User: How can a nanobody grip a site that mixes bulky aromatic side chains with exposed acidic ones?

Expert: It needs to cover the rings without burying a carboxylate that has no hydrogen-bond partner. Here the site belongs to a cytochrome c biogenesis protein from Pseudomonadota. All the structures and binding outcomes are computed, not measured.

User: The target sequence is: MVLIDFWTWDCINCQHTLPHVRDWANKYQSQGLVVIGVHTPEYPWEKPLSSVKNAVNKWQLPYRVVADNNYKIWTAFGNQYWPAHYYFDAKGQLRYTAFGEGDYEKQEQVIQQLLKEARS

The starting nanobody, numbered sequentially rather than by an antibody scheme, is: EVQLVESGGGLVQPGGSLRLSCAASDYTSSISAMGWYRQAPGKGREFVAAITHLGTESYADSVKGRFTISRDNSKNTVYLQMNSLRAEDTAVYYCAAYKSGFPLKEYWGQGTQVTVSS

Computed backbone of the complex, before any changes:
Amino acid sequence: MVLIDFWTWDCINCQHTLPHVRDWANKYQSQGLVVIGVHTPEYPWEKPLSSVKNAVNKWQLPYRVVADNNYKIWTAFGNQYWPAHYYFDAKGQLRYTAFGEGDYEKQEQVIQQLLKEARS
Amino acid sequence: EVQLVESGGGLVQPGGSLRLSCAASDYTSSISAMGWYRQAPGKGREFVAAITHLGTESYADSVKGRFTISRDNSKNTVYLQMNSLRAEDTAVYYCAAYKSGFPLKEYWGQGTQVTVSS
Repeated sequence: MVLIDFWTWDCINCQHTLPHVRDWANKYQSQGLVVIGVHTPEYPWEKPLSSVKNAVNKWQLPYRVVADNNYKIWTAFGNQYWPAHYYFDAKGQLRYTAFGEGDYEKQEQVIQQLLKEARS
Repeated sequence: EVQLVESGGGLVQPGGSLRLSCAASDYTSSISAMGWYRQAPGKGREFVAAITHLGTESYADSVKGRFTISRDNSKNTVYLQMNSLRAEDTAVYYCAAYKSGFPLKEYWGQGTQVTVSS
């Protein structure tokens, strides 16, 4: 199953959420959770790839992060928020979304459920 | 409409200091960040520093440790303290203000000249 995390490094709501996503990646990646961070800049100074790499190192993100400086991924998802989480099951179907910070217990329950489904 | 008024530019010797200020005419809470760009003759406009309304500061690598950005949230005013100035810092410095969103709304001042020469 896949969690897509739309974020940008100078966003305080994203910064509050990153420790939770990091902990889920560490806890569940051996069970089949794939986390992909999509760094979509809010401001022009968030675009340089070196600044994104520095933020990935600062927050110790253990998952792949891709740069979306042309907004192609953001637009393809129809996303409107930072942060935004999109939860895909093992069949690639979108099963849950979370926009903004918070609601971490329910999001973890969604991860657990979709991983259970992938094993059955 | 946001209007930006820059001040504080001038002529300074290498190693000297200047403090730029930029005041926004719109005091609403809708301005999410303010910052500075600069443009030297024959070059493109480049990022210098920015600060969000929550106080997060960002700097270009070329100015880290020498320039400090600050913001007076009560006045929608941003300051750029420029220390240890070098000849390569010579440029027109533009204030920018941003309203968060998609697309991002950006507003620009008319610029203030900073000249570093002996």

In the binder's CDR1, A33 rests against target Y43 and W45. What does A33G do?

Expert: It is predicted to diminish binding, so the starting design remains the incumbent. The model cannot place this candidate reliably. Alanine's methyl probably fills a small space beside the two rings that glycine leaves empty.

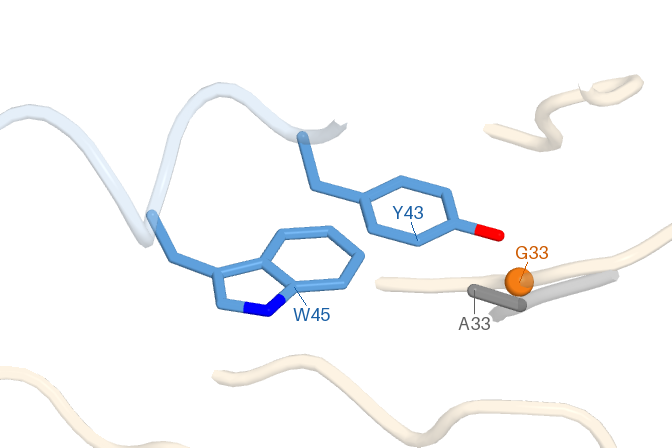
A33G beside target Y43 and W45, with the old side chain gray, the new one orange and target residues blue, as in all the close-ups. The close-ups each come from a single predicted structure, whose polar contacts are dashed; the text goes by what most predictions agree on, which may be fewer bonds.

User: Binder S58, in CDR2, hydrogen-bonds to target D10 and lies against W45. How does S58T fare?

Expert: It ranks better and becomes the incumbent. Threonine keeps both interactions and also reaches target W9. The likely advantage is a methyl that adds nonpolar contact while the hydroxyl still serves the aspartate.

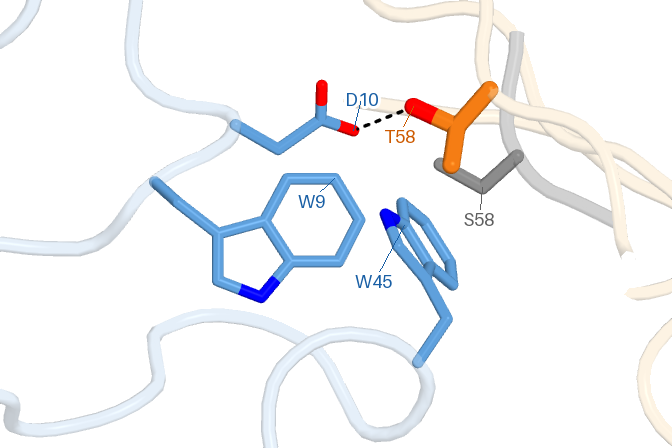
S58T with target W9, D10 and W45.

User: What about T58S + L104D? Binder T58 touches target W9, D10 and W45, while L104 in CDR3 leans on Y43 and P44.

Expert: Predicted binding is sharply reduced, and the incumbent stays. No dependable binding geometry emerges. Returning to serine undoes the previous gain, and aspartate probably adds a penalty by putting negative charge against a nonpolar patch near target E42, though its effect is not isolated.

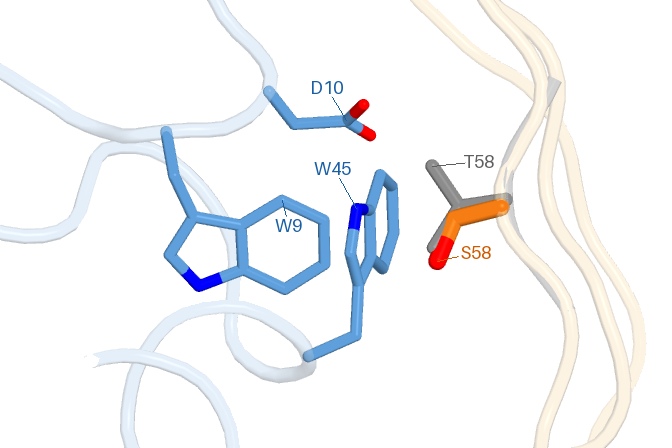
T58S, with the candidate laid onto the earlier design's pose, near target W9, D10 and W45.

User: Binder F102, in CDR3, sits against target Y71 and W74. What happens with F102Y?

Expert: Predicted binding is essentially unchanged, so phenylalanine stays. Tyrosine meets the same two rings, while binder L104 trades contact with target P44 for E42. The added hydroxyl appears to find no useful partner.

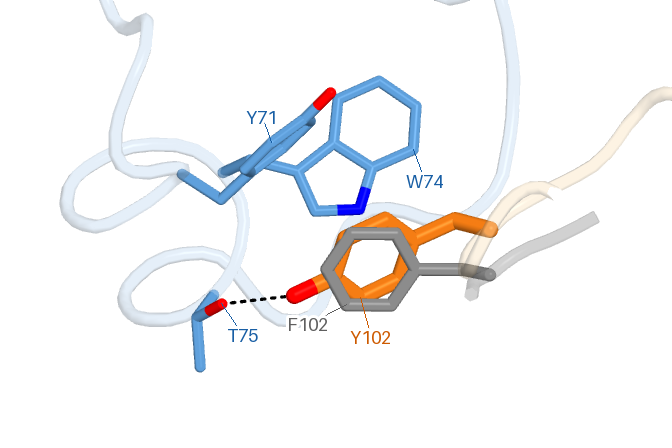
F102Y with target Y71, W74 and T75.

User: In CDR2, binder T56 only grazes target D10 and I12. And T56S?

Expert: Predicted binding is improved, and this candidate takes over as incumbent. S56 forms a hydrogen bond to target D10. Without the methyl, the hydroxyl may be freer to turn toward the carboxylate, so the better choice between serine and threonine seems to depend on the immediate surroundings.

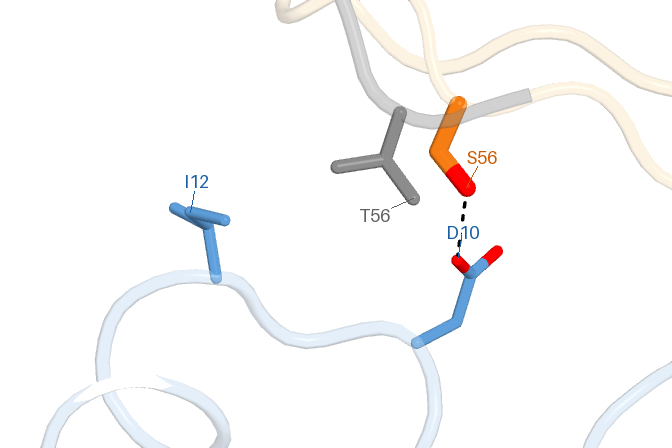
T56S with target D10 and I12.

User: Binder E106, in CDR3, makes only glancing contact with target P44. What is the effect of E106F?

Expert: The candidate ranks far worse and is set aside. Its placement on the target is uncertain, and the faint original contact does not explain so large a loss. The glutamate might help maintain the loop's shape, or the ring might simply not fit.

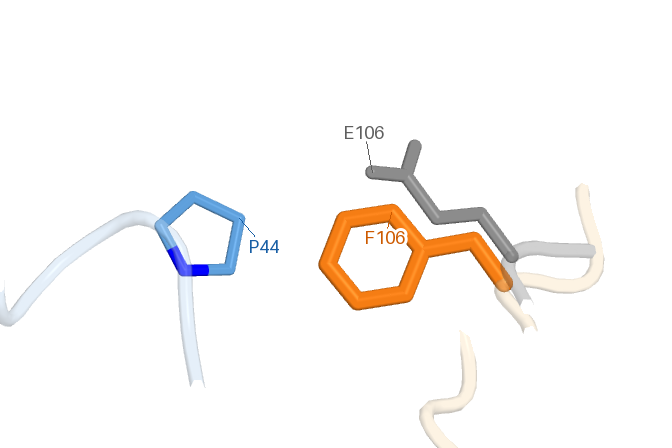
E106F beside target P44.

User: Consider A33M + T52S. Binder A33 lies against target Y43 and W45, and T52 in CDR2 brushes D10 and Y43.

Expert: Together they are predicted to diminish binding greatly, leaving the incumbent in place. There is no trustworthy pose to inspect. Methionine may be too long for a space where glycine seems too small, but the substitution at 52 could also contribute.

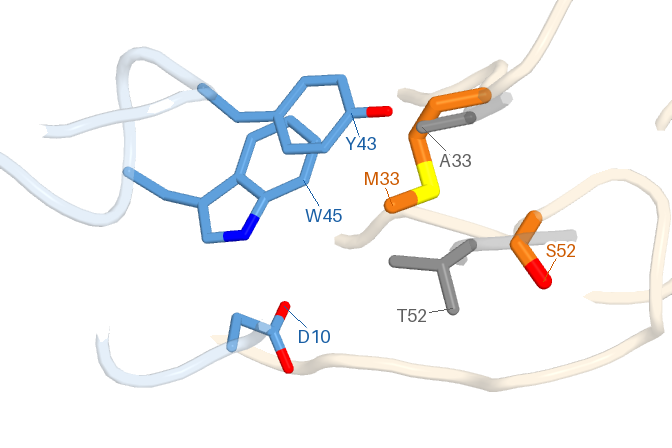
A33M + T52S with target D10, Y43 and W45.

User: In the binder's CDR3, G101 skims target W82 and L104 rests on Y43. How does G101P + L104I compare?

Expert: It ranks far worse, so neither substitution is kept. P101 has no consistent target contact, and I104 only brushes E42 and Y43. Binder F102 gains contact with target W82, but S100 loses its hydrogen bond to E42 and L54 loses contact with I12. Proline's constrained backbone, isoleucine's branching or both may shift the loop and disturb the wider fit.

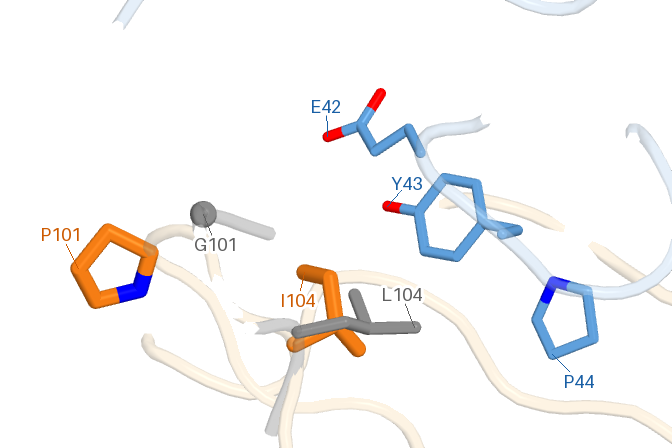
G101P + L104I with target E42, Y43 and P44.

User: Binder Y98, in CDR3, spans target Y43, P44 and W45, and L104 also touches Y43. What comes of Y98P + L104D?

Expert: Predicted binding is heavily reduced, and the incumbent holds. The model finds no convincing arrangement for the complex. Both substitutions remove nonpolar cover from the same patch, which plausibly explains the loss, although their shares cannot be separated.

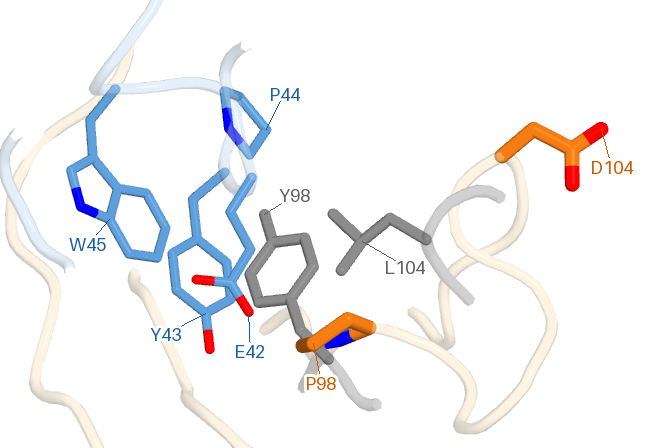
Y98P + L104D, laid onto the earlier design's pose, with target E42, Y43, P44 and W45.

User: What about G101F alone, given that binder G101 just brushes target W82?

Expert: This is predicted to diminish binding severely and is not carried forward. The new ring makes no lasting contact with the target. As with proline, the trouble may be that the loop needs a backbone shape that glycine adopts most easily.

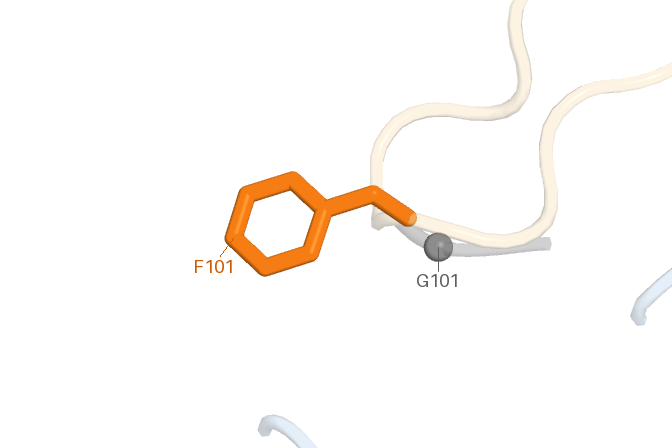
G101F, with no target residue close enough to be drawn.

User: Binder F102 still meets target Y71 and W74. What does F102P give?

Expert: It ranks worse, and the incumbent is retained. Proline keeps contact with target W74 but loses Y71. Its small ring probably cannot bridge the two as phenylalanine and tyrosine do.

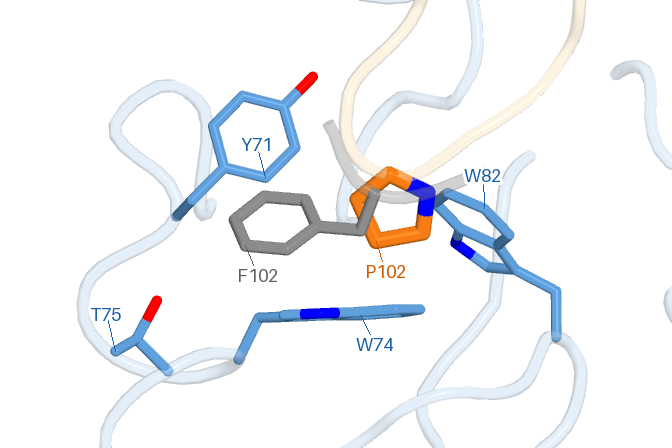
F102P with target Y71, W74, T75 and W82.

User: In CDR2, binder L54 nestles against target I12. How does L54V do?

Expert: It is predicted to boost binding, making this the new incumbent. Valine still touches target I12, and binder L104 picks up contact with E42. A shorter hydrophobic side chain may let the binder settle more comfortably, though the contacts give no clear explanation.

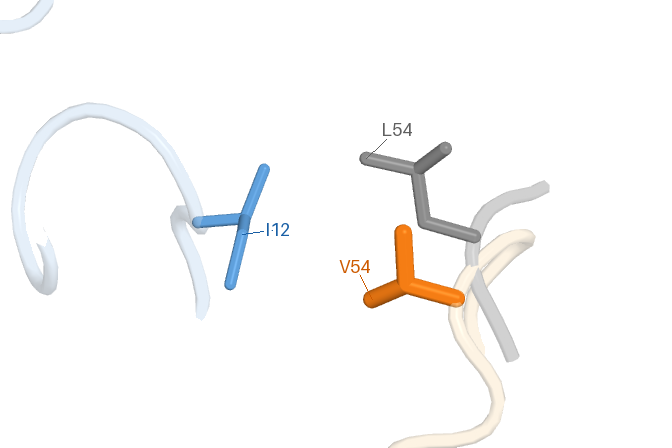
L54V beside target I12.

User: And Y98R, replacing the binder ring that covers target Y43, P44 and W45?

Expert: Predicted binding is much reduced, so tyrosine stays. The candidate has no well-defined position on the target. This single substitution points to Y98 as important in its own right: a flexible, charged arginine presumably cannot replace its broad ring, even with acidic target E42 nearby.

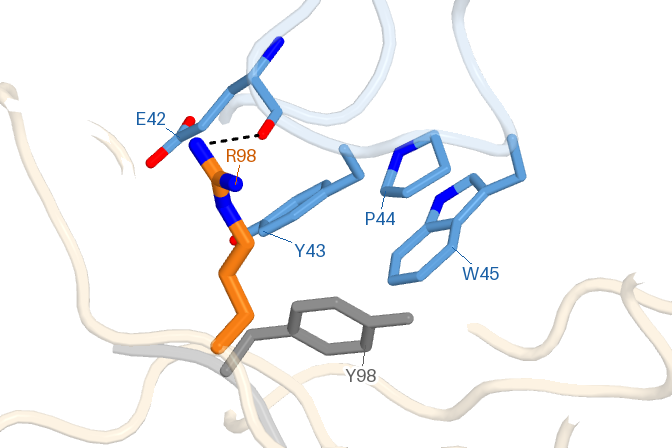
Y98R with target E42, Y43, P44 and W45.

User: In the incumbent's CDR3, S100 hydrogen-bonds to target E42, and F102 touches Y71, W74 and W82. What about S100G + F102W?

Expert: The pair ranks better, and both substitutions enter the incumbent. G100 only skims target E42 and Y43, but the backbone of binder G101 now hydrogen-bonds to E42. W102 keeps the aromatic contacts and extends to target Q80. A more pliable loop and a larger ring may work together, and neither can be credited alone.

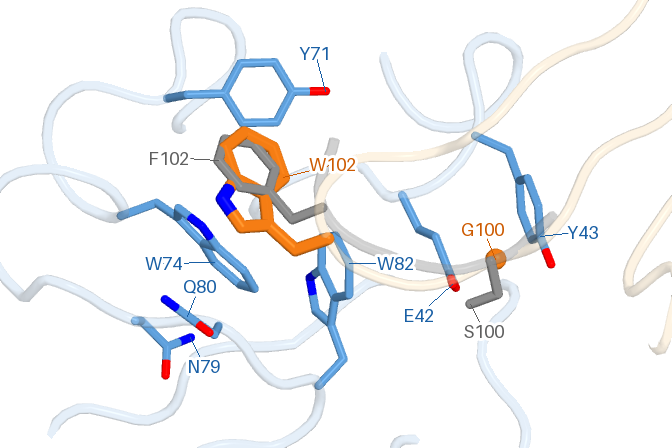
S100G + F102W with target E42, Y43, Y71, W74, N79, Q80 and W82.

User: With binder W102 against target Y71, W74, Q80 and W82, what does W102H do?

Expert: Predicted binding is reduced, and tryptophan is kept. Histidine still meets the three aromatic residues but loses Q80, while binder L104 gains contact with target P44. A smaller, more polar ring probably covers this cluster less well.

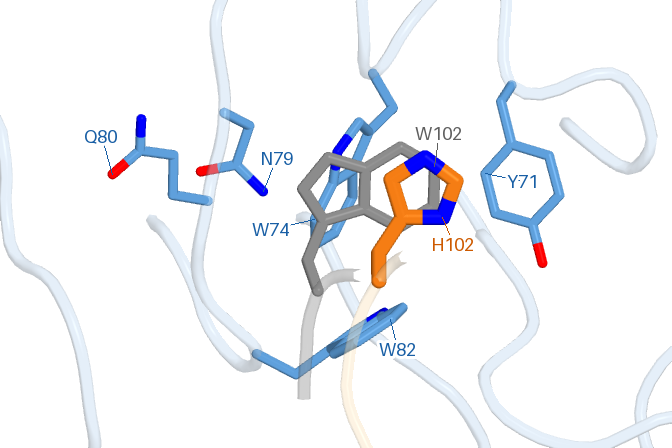
W102H with target Y71, W74, N79, Q80 and W82.

User: Binder S32, in CDR1, hydrogen-bonds to target Y43, and V54 now only grazes I12. How does S32P + V54P rank?

Expert: It ranks worse, so the incumbent stands. P32 makes just a faint contact with target Y43, and P54 has no stable one. Binder T52 gains contact with target D10 and Y43, including a hydrogen bond to D10, which apparently does not compensate. The lost serine hydroxyl or either proline's backbone constraint could be responsible.

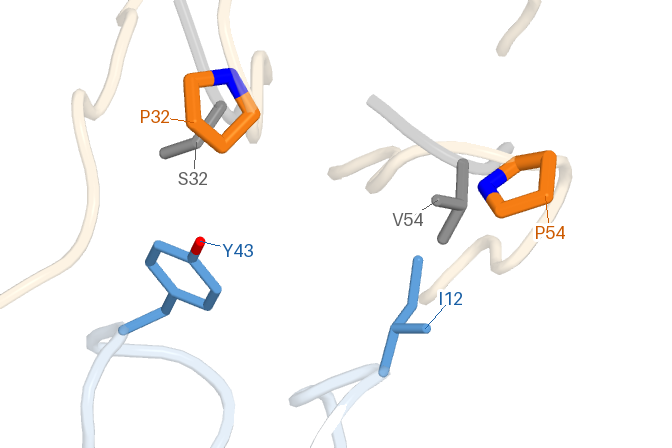
S32P + V54P with target I12 and Y43.

User: Binder S56 hydrogen-bonds to target D10. What is the outcome of S56K?

Expert: It is predicted to diminish binding substantially and is not adopted. Yet K56 lies against target D10 and forms a salt bridge with it, and binder T58 regains a hydrogen bond to the same residue. The contacts alone do not explain the loss. Since serine also outranks threonine here, the position may favor a small side chain over a complementary charge.

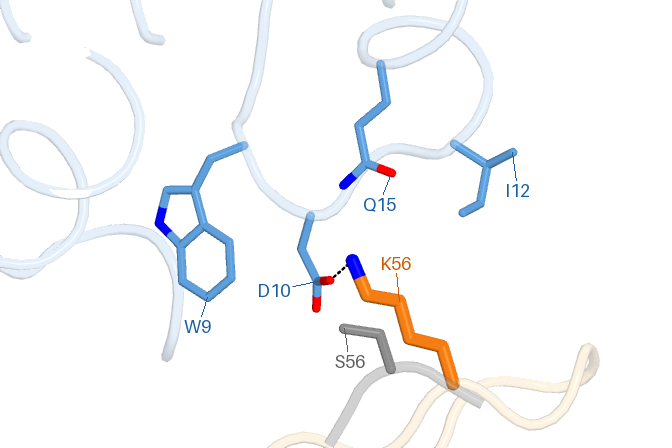
S56K with target W9, D10, I12 and Q15.

User: Which design is best overall?

Expert: The incumbent carrying L54V + T56S + S58T + S100G + F102W. It ranks far better than the start and its interface is predicted with confidence, although real binding is unknown.

Its sequence is: EVQLVESGGGLVQPGGSLRLSCAASDYTSSISAMGWYRQAPGKGREFVAAITHVGSETYADSVKGRFTISRDNSKNTVYLQMNSLRAEDTAVYYCAAYKGGWPLKEYWGQGTQVTVSS

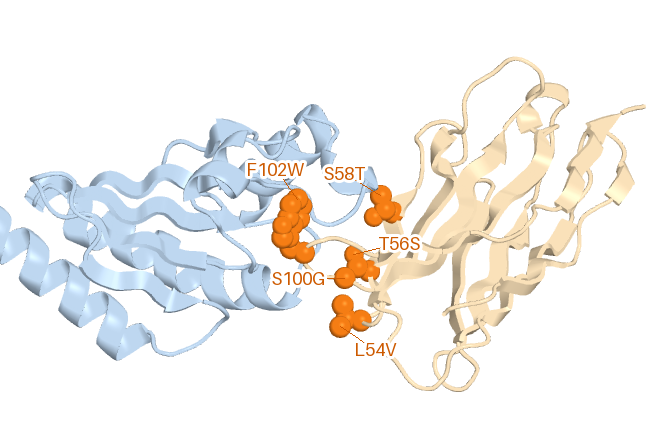
The whole final complex, with the target pale blue, the binder pale orange and the side chains that differ from the start as orange spheres.

User: So what does this target want from a binder?

Expert: The predictions favor close coverage of two aromatic patches. On target Y43, P44 and W45, they favor the binder's broad Y98 ring, small A33 and nonpolar L104. Binder T58 adds contact with W45, as do A50 and framework F47, though those two are never varied. On target Y71, W74, Q80 and W82, they favor a large aromatic at binder 102, with tryptophan alongside G100 ranking best.

The polar contacts in the best model come from compact, neutral groups: binder S56 to target D10, the G101 backbone to E42, and S32 to Y43. Near target I12, valine is favored over leucine at binder 54.

The predictions argue against lysine at 56, arginine at 98, phenylalanine at 106, and replacing A33 or G101. Every candidate with a new proline or with aspartate at 104 also ranks worse, mostly in pairs that leave the cause uncertain. Overall, they favor side chains sized to the available space, and an extra salt bridge is no guarantee of better predicted binding.